Variants of a minibinder against a Ruminococcus SLOG family protein

The starting design is an 86-residue helical minibinder that lays its second and third helices against a SLOG family protein from Ruminococcus. All structures and effects on binding described here are computed, not measured in a laboratory.

Target sequence: MPQIMTDKKKTALFIGNRDCYQVKEADIEQAIITAIEDGIEVFLNGGQGCFDKTCAVIVHRLKKRYPHINNILVIPYRDFKVFNDRLFDEIVYPFEAHTFSYYTYKSGSPKRNRWAVDHSSVAICFVYRSGGAEKTLEYAKKQNLKIIDLTKGA

Starting binder sequence: SKKEKNEKEAKKNKEILEVLRKALKGDEEDFDFIGDLLDELAIHRQKDDEVGAEKVIKVIEIVMTFALKKAGKEEVVDKLMKKIKQ

Structure prediction before any mutation:
């Protein structure tokens, strides 16, 4: 369990397709700043694909202006290879250890995504096509998270 | 150099994903999953972790074979796996 993350109301997650060429970094930055100004202190990141990685860099950079915010990577399986662990204040695997198998890998990201939604009040999103991110966004809407939709500026 | 190795891997993965997207037409979940696994493989290779890389390659082969069989494109499995294992 993460030592930093204790309050769902102060936590946001990122939900986006892995191919993110249309999203502007300035729009991501503004969405993050808006969330900070609304009381978000913790940002959960999945570390998979272009949107997640771009968001992680921006949150890390914003710590200079907002030293109280935390950048947390939530990994989908214990041996997940982290692309740049220096960006994160904490790396969390919130489940029991499992044996290596095709099914543990296949189920890991969806399970981690639902966990992240369940521990957040805000979703910063760039979902423009079907896929895994679309399913996570649908779940976030069902759980009544506040949605900051970056596709509207694309 | 390390930079050259990373650029070669990225170019190779882009080529693999271009073929895969055409072959898997409409199966965006399996496409995304394989893309994420290729990213992980690249990181293992950047860190010279052969054991980790071999583990991920086996998962990629299983996932890709199932996805391509479902799409009726089994004929590309061997070609793509040769590029991945390189």
């Amino acid at each position: 369990m993460p030592q930093i993350m204790t309050d769902k109301k102060k936590t946001a997650l990122f939900i986006g397709n892995r191919d993110c060429y249309q999203v502007k970094e300035a729009d991501i930055e503004q969405a993050i700043i808006t969330a900070i100004e609304d009381g978000i202190e913790v940002f959960l990141n999945g570390g998979q694909g272009c949107f997640d990685k771009t968001c992680a860099v921006i949150v890390h950079r914003l710590k200079k202006r907002y030293p109280h915010i935390n950048n947390i990577l939530v990994i989908p399986y214990r041996d997940f290879k982290v692309f740049n662990d220096r960006l994160f204040d904490e790396i969390v695997y919130p489940f029991e250890a499992h044996t290596f198998s095709y099914y543990t890998y296949k189920s890991g990201s969806p399970k981690r995504n639902r966990w992240a939604v369940d521990h957040s009040s805000v979703a910063i999103c760039f979902v423009y096509r079907s896929g895994g991110a679309e399913k996570t966004l649908e779940y976030a809407k069902k759980q009544n998270l506040k949605i900051i939709d970056l596709t509207k500026g694309a | 150099s390390k930079k050259e190795k990373n650029e070669k891997e990225a170019k190779k993965n882009k080529e693999i994903l271009e073929v895969l997207r055409k072959a898997l037409k409409g199966d965006e979940e399996d496409f995304d999953f394989i893309g994420d696994l290729l990213d992980e493989l690249a990181i293992h290779r950047q860190k010279d972790d052969e054991v980790g890389a071999e583990k991920v390659i086996k998962v990629i082969e299983i996932v890709m074979t199932f996805a391509l069989k479902k799409a009726g494109k089994e004929e590309v499995v061997d070609k793509l796996m040769k590029k991945i294992k390189q």

Helix 2 provides most of the interface. Its acidic side chains pair with the target's Arg18, Lys106, Arg129 and Lys135, its Phe33 rests on target Tyr105 and Lys106, and its far end meets the target loop running from Tyr77 to Phe83. Helix 3 lies alongside, covering target Tyr102. Each round mutates the parent, meaning the best design so far.

1. The first mutation, p.His44Ala, replaces a helix 2 histidine that leans on target Lys81. With this change, binding is predicted to be far better, and the variant becomes the parent. Ala44 has no lasting contact, but binder Ile43 now reaches target Val82, and binder Lys47 hydrogen-bonds to that valine's backbone. Removing the ring probably lets the helix settle against the loop.

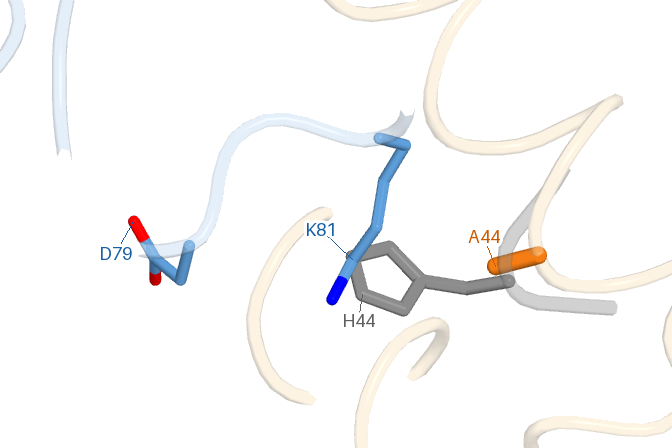
The p.His44Ala site, with the old side chain in gray, the new one in orange, and target Asp79 and Lys81 in blue. Each close-up shows one of several predicted models, with close polar atoms joined by dashes; the text follows the consensus of the predictions, so the two can differ.

2. In helix 3, p.Val56Trp enlarges a valine that touches target Lys81. The computed verdict is detrimental, so the parent stays. The indole lies against target Tyr77, Asp79 and Tyr105, but binder Glu40 loses its hydrogen bond to Tyr77, and binder Ile43 leaves target Val82. The added bulk seems to unseat helix 2.

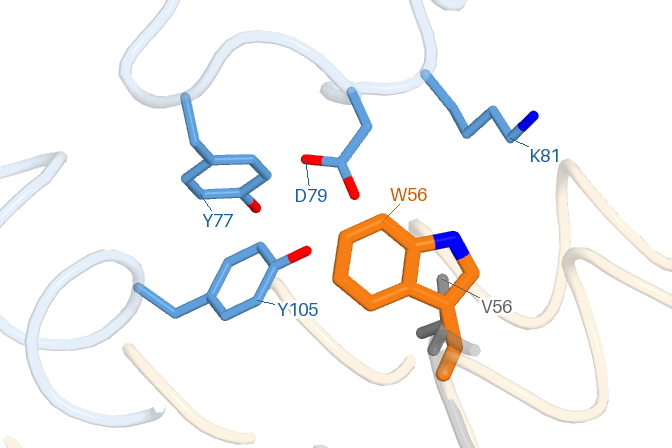
The p.Val56Trp site with target Tyr77, Asp79, Lys81 and Tyr105.

3. Early in helix 2, p.Glu29Arg reverses the charge of a residue that rests on target Gly131 and forms a salt bridge with target Lys135. Carrying it, the binder is expected to attach far less firmly, and Glu29 is kept. The variant cannot be placed reliably, so its contacts are unknown. Repulsion between the arginine and Lys135 is a plausible cause.

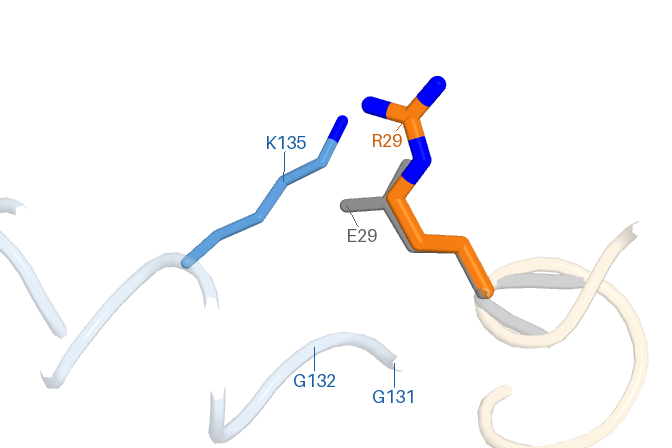
The p.Glu29Arg variant laid onto the parent's pose, with target Gly131, Gly132 and Lys135.

4. The mutation p.Phe66Leu removes a helix 3 ring that only grazes target Tyr102. In silico, it should leave affinity about the same, and the parent is unchanged. Leu66 makes no persistent contact with the target, which suggests that the phenylalanine's glancing touch contributes little.

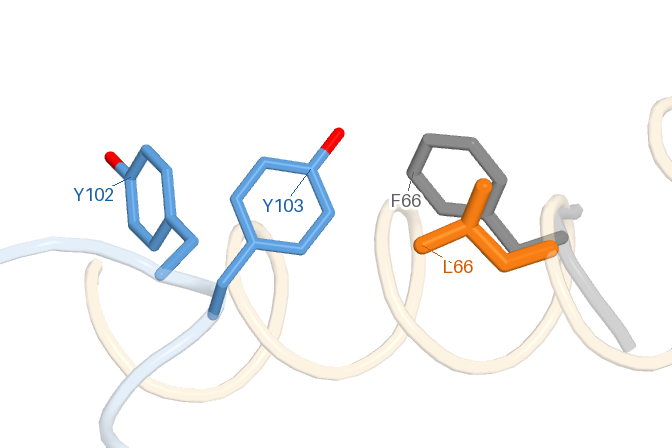
The p.Phe66Leu site with target Tyr102 and Tyr103.

5. This round combines p.Gly35Ile and p.Phe66Lys. The helix 2 glycine hydrogen-bonds through its backbone to target Arg18, while the phenylalanine brushes target Tyr102. If both are made, predicted binding is far poorer, and the pair is dropped. No dependable bound arrangement emerges. A branched side chain may crowd Arg18, though this round cannot separate the two mutations.

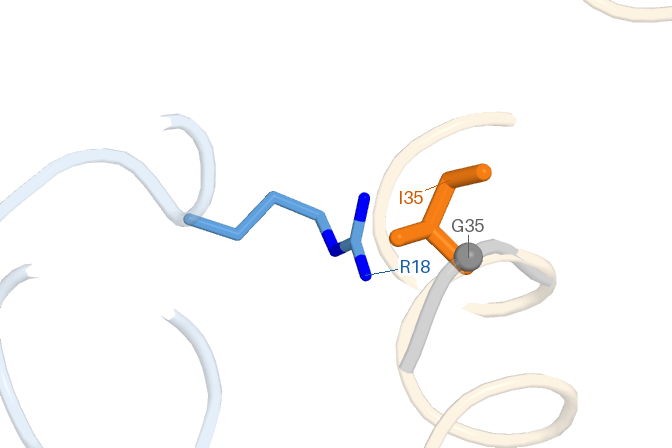
The p.Gly35Ile site, with the variant laid onto the parent's pose beside target Arg18.

6. On helix 3, p.Lys55Trp replaces a lysine that forms a salt bridge with target Asp79. The prediction judges it detrimental, and Lys55 stays. The tryptophan hydrogen-bonds to target Asp79 and Tyr105 and lies against the latter. These neutral contacts apparently do not repay the loss of the charge pair.

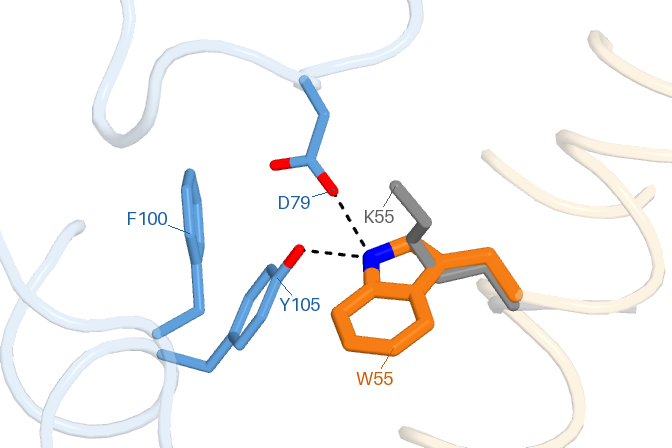
The p.Lys55Trp site with target Asp79, Phe100 and Tyr105.

7. Here p.Phe31Tyr accompanies p.Phe66Lys. Binder Phe31, in helix 2, has no stable target contact, and Phe66 skims target Tyr102. With both, the binder is predicted to attach more firmly, and it becomes the parent. Tyr31 stays out of the interface, Lys66 lies against Tyr102, and binder Val59 gains target Phe100. Binder Lys70 also no longer sits near the like charge of target Lys106. Helix 3 may be better seated, but neither mutation can be credited alone.

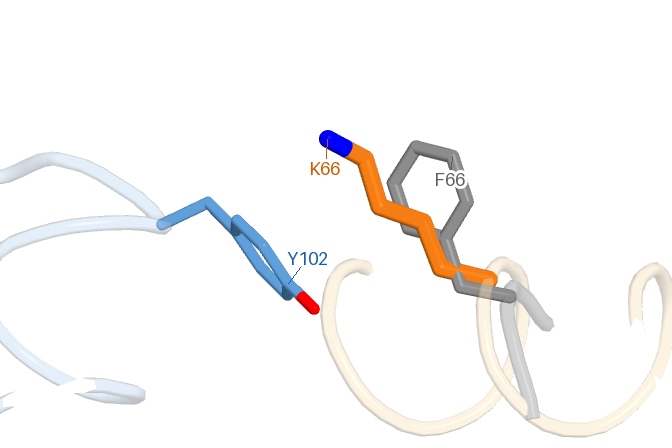
The p.Phe66Lys site with target Tyr102.

8. In helix 2, p.Asp30Met removes an aspartate paired with target Lys106. By computation, this should lower affinity, so Asp30 is retained. Met30 finds no steady partner. Binder Phe33 and Leu37 gain contacts with target Tyr105, while packing is lost at binder Glu28, Ile43 and Val59. The salt bridge probably helps hold the helix in register.

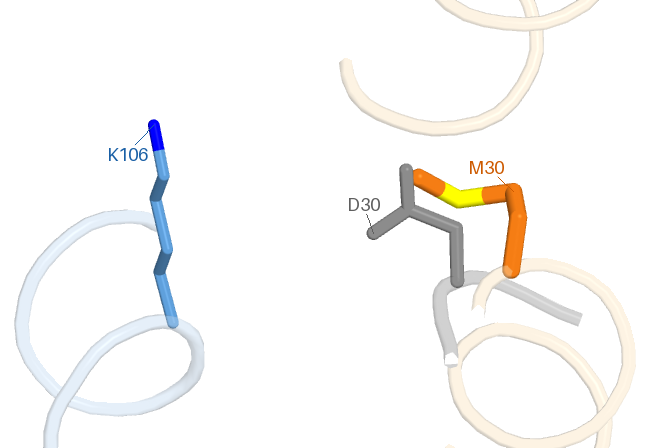
The p.Asp30Met site with target Lys106.

9. The mutations p.Ala44Ser and p.Val63Leu come together. The alanine only just reaches target Lys81, and the helix 3 valine sits on target Tyr102. If both are made, modelled binding is poorer, and neither is carried forward. Ser44 remains marginal, while Leu63 spans target Tyr102 and Lys106. Binder Phe33 and Leu37 add contacts, but Ile43 and Lys47 both let go of target Val82. The longer leucine could be tilting the binder, although the pairing leaves the cause open.

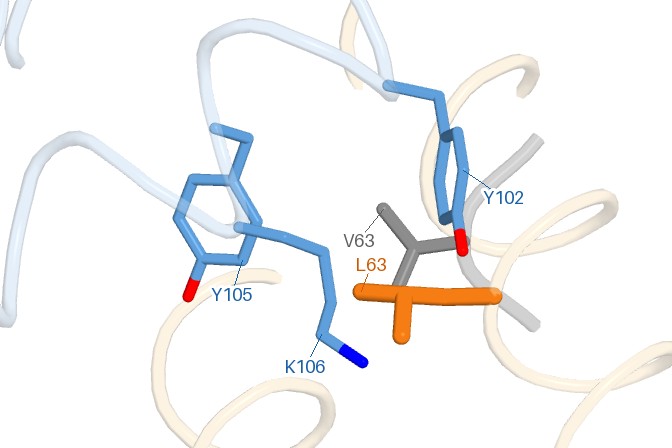
The p.Val63Leu site with target Tyr102, Tyr105 and Lys106.

10. The mutation p.Glu40Tyr alters a helix 2 glutamate that nestles among target Tyr77, Phe80 and Lys81, hydrogen-bonding to Tyr77 and the Lys81 backbone. The computed verdict is strongly detrimental, and Glu40 stays. The tyrosine keeps those neighbours, though not the bond to Tyr77, and adds target Phe100 and the Asp79 backbone. Further along the helix, binder Glu29, Asp30 and Asp36 lose target Gly131, Lys106 and Gln48, respectively. Accommodating the ring seems to lever that stretch out of place.

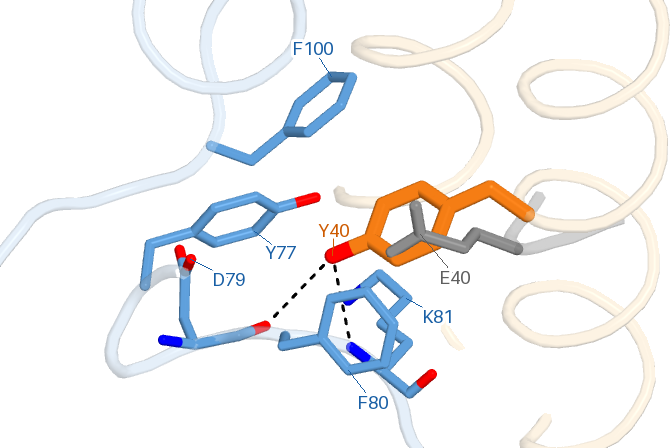
The p.Glu40Tyr site with target Tyr77, Asp79, Phe80, Lys81 and Phe100.

11. This round pairs p.Asn6Gln, at a helix 1 position outside the interface, with p.Gly35Leu, at the glycine whose backbone bonds to target Arg18. Carrying both, the binder is expected to hold less firmly, and the parent stands. Gln6 remains uninvolved, and Leu35 merely brushes target Arg18, Asp19 and Arg129. Binder Asp32 loses its packing against Arg18, and Asp39 its salt bridge there. That suggests crowding by the leucine, though it is not tested alone.

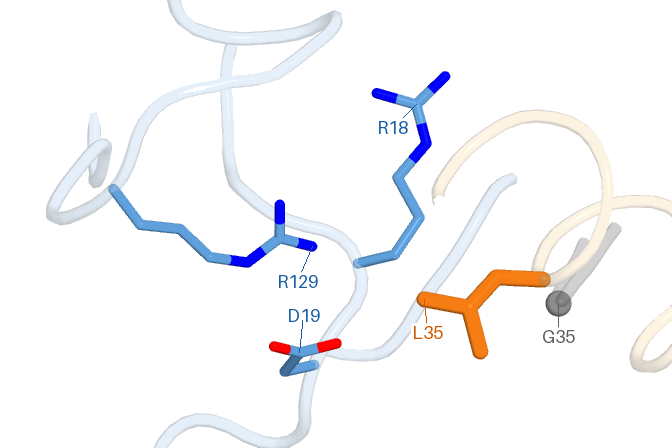
The p.Gly35Leu site with target Arg18, Asp19 and Arg129.

12. In helix 3, p.Val63Ala shortens the valine that sits on target Tyr102. In silico, it should raise affinity, and the variant becomes the parent. Ala63 still touches Tyr102, and binder Phe33 now does too. The smaller side chain probably lets the tyrosine fit more snugly between helices 2 and 3.

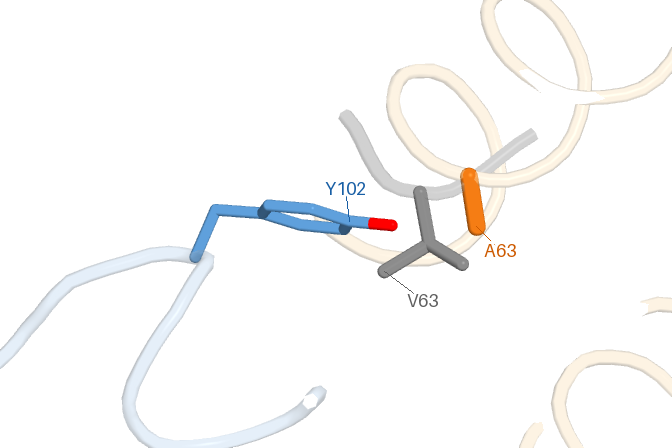
The p.Val63Ala site with target Tyr102.

13. At the same position, p.Ala63Lys swaps the methyl group against target Tyr102 for a long, charged chain. If it is made, binding is expected to be far poorer, so Ala63 remains. Lys63 only skims target Tyr102 and Tyr105. Binder Phe33 comes off Tyr102, and binder Asp30 loses its salt bridge to target Lys106. The site appears too tight for lysine, and the nearby positive charge may add to the cost.

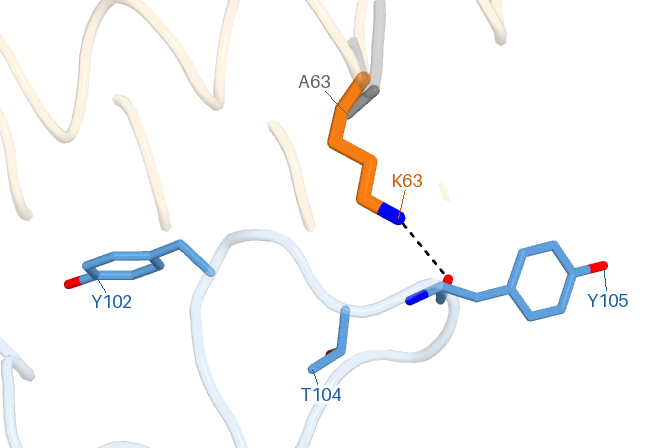
The p.Ala63Lys site with target Tyr102, Thr104 and Tyr105.

14. The single mutation p.Gly35Glu puts an acid where the binder's backbone hydrogen-bonds to target Arg18. The prediction rates it strongly detrimental, and the glycine is kept. Glu35 lies against Arg18 without forming a salt bridge, and both the backbone bond and binder Asp39's bridge to that arginine disappear. Taken with the isoleucine and leucine variants, this suggests that Arg18 needs the room glycine leaves, even when the alternative offers a complementary charge.

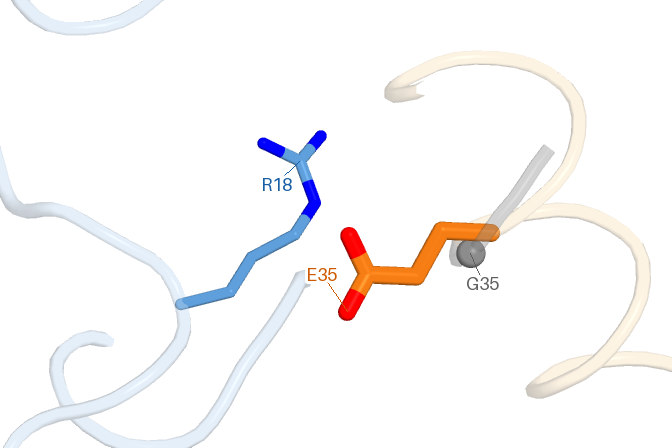
The p.Gly35Glu site with target Arg18.

15. The mutation p.Glu40Gln neutralizes the glutamate lodged among target Tyr77, Phe80 and Lys81. Carrying it, the binder is predicted to attach about as firmly, and the parent is retained. Gln40 loses Tyr77 but keeps Phe80, Lys81 and the bond to the Lys81 backbone. Set beside the tyrosine result, this implies that size and shape matter more here than charge.

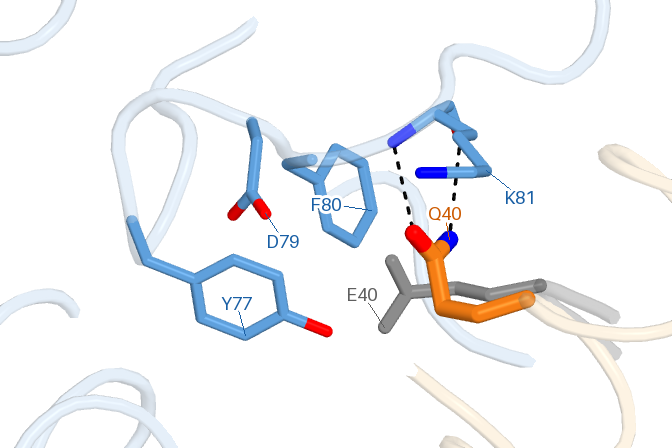
The p.Glu40Gln site with target Tyr77, Asp79, Phe80 and Lys81.

16. Now p.Ala44Ser is made alone, at the alanine that grazes target Lys81. By computation, it should not appreciably alter affinity, and Ala44 stays. Serine touches Lys81 just as lightly, and the loss of the binder's Glu40 bond to target Tyr77 and Ile43 contact with target Val82 carries no evident cost. Either small residue seems to fit, making p.Val63Leu the likelier liability in round 9.

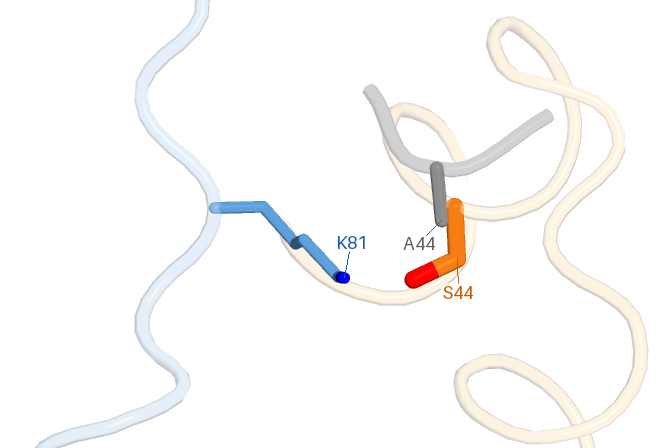
The p.Ala44Ser site with target Lys81.

17. In mid-helix 2, p.Asp36Asn neutralizes an aspartate that pairs with target Arg18 and rests on target Gln48. If it is made, predicted binding is comparable, and the parent stands. Asn36 keeps Gln48 and exchanges the salt bridge for a hydrogen bond to Arg18. A similarly shaped polar group may suffice because binder Asp39 still supplies a countercharge.

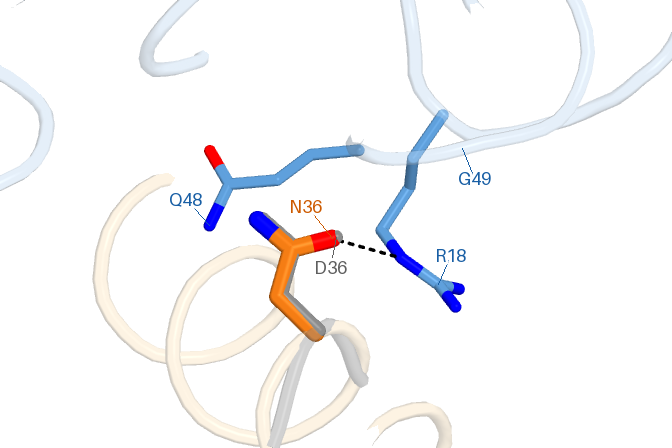
The p.Asp36Asn site with target Arg18, Gln48 and Gly49.

The best design overall comes from round 12. It carries p.Phe31Tyr, p.His44Ala, p.Val63Ala and p.Phe66Lys, has a confidently modelled interface, and is predicted to bind far better than the start.

Final binder sequence: SKKEKNEKEAKKNKEILEVLRKALKGDEEDYDFIGDLLDELAIARQKDDEVGAEKVIKVIEIAMTKALKKAGKEEVVDKLMKKIKQ

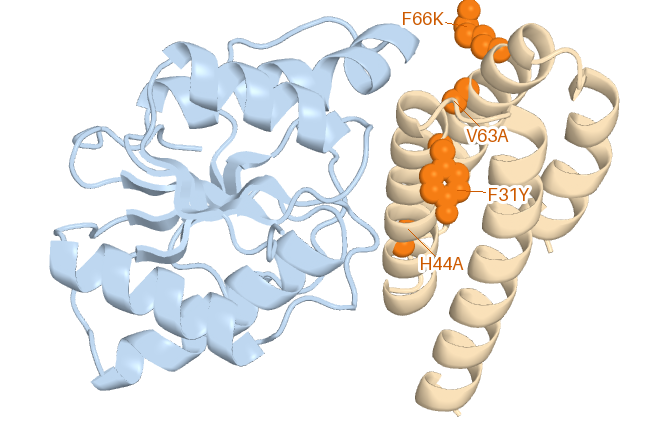
The whole final complex, with the target in pale blue, the binder in pale orange, and side chains that differ from the start as orange spheres.

Against this target, the predictions favor an acidic helix 2 facing the basic residues. Binder Glu28 and Asp32 pair with target Arg129, Glu29 with target Lys135, Asp30 with target Lys106, and Asp36 and Asp39 with target Arg18. The acids at 29 and 30 are best kept, whereas positions 36 and 40 each tolerate the matching amide. Binder Ile43 and Lys47 hold the target loop around Val82, one by hydrophobic packing and the other by a hydrogen bond to its backbone. Binder Phe33, Val59, Ile62 and Ala63 offer a nonpolar surface to target Phe100, Tyr102 and Tyr105, joined by binder Lys66, whose benefit is seen only together with Tyr31.

The predictions also favor small residues where the surfaces appear to meet closely: glycine at binder position 35, alanine or serine at 44, and alanine at 63. They disfavor arginine at 29, lysine at 63, and large aromatics at 40, 55 and 56, which make new local contacts at the expense of existing salt bridges, hydrogen bonds or packing.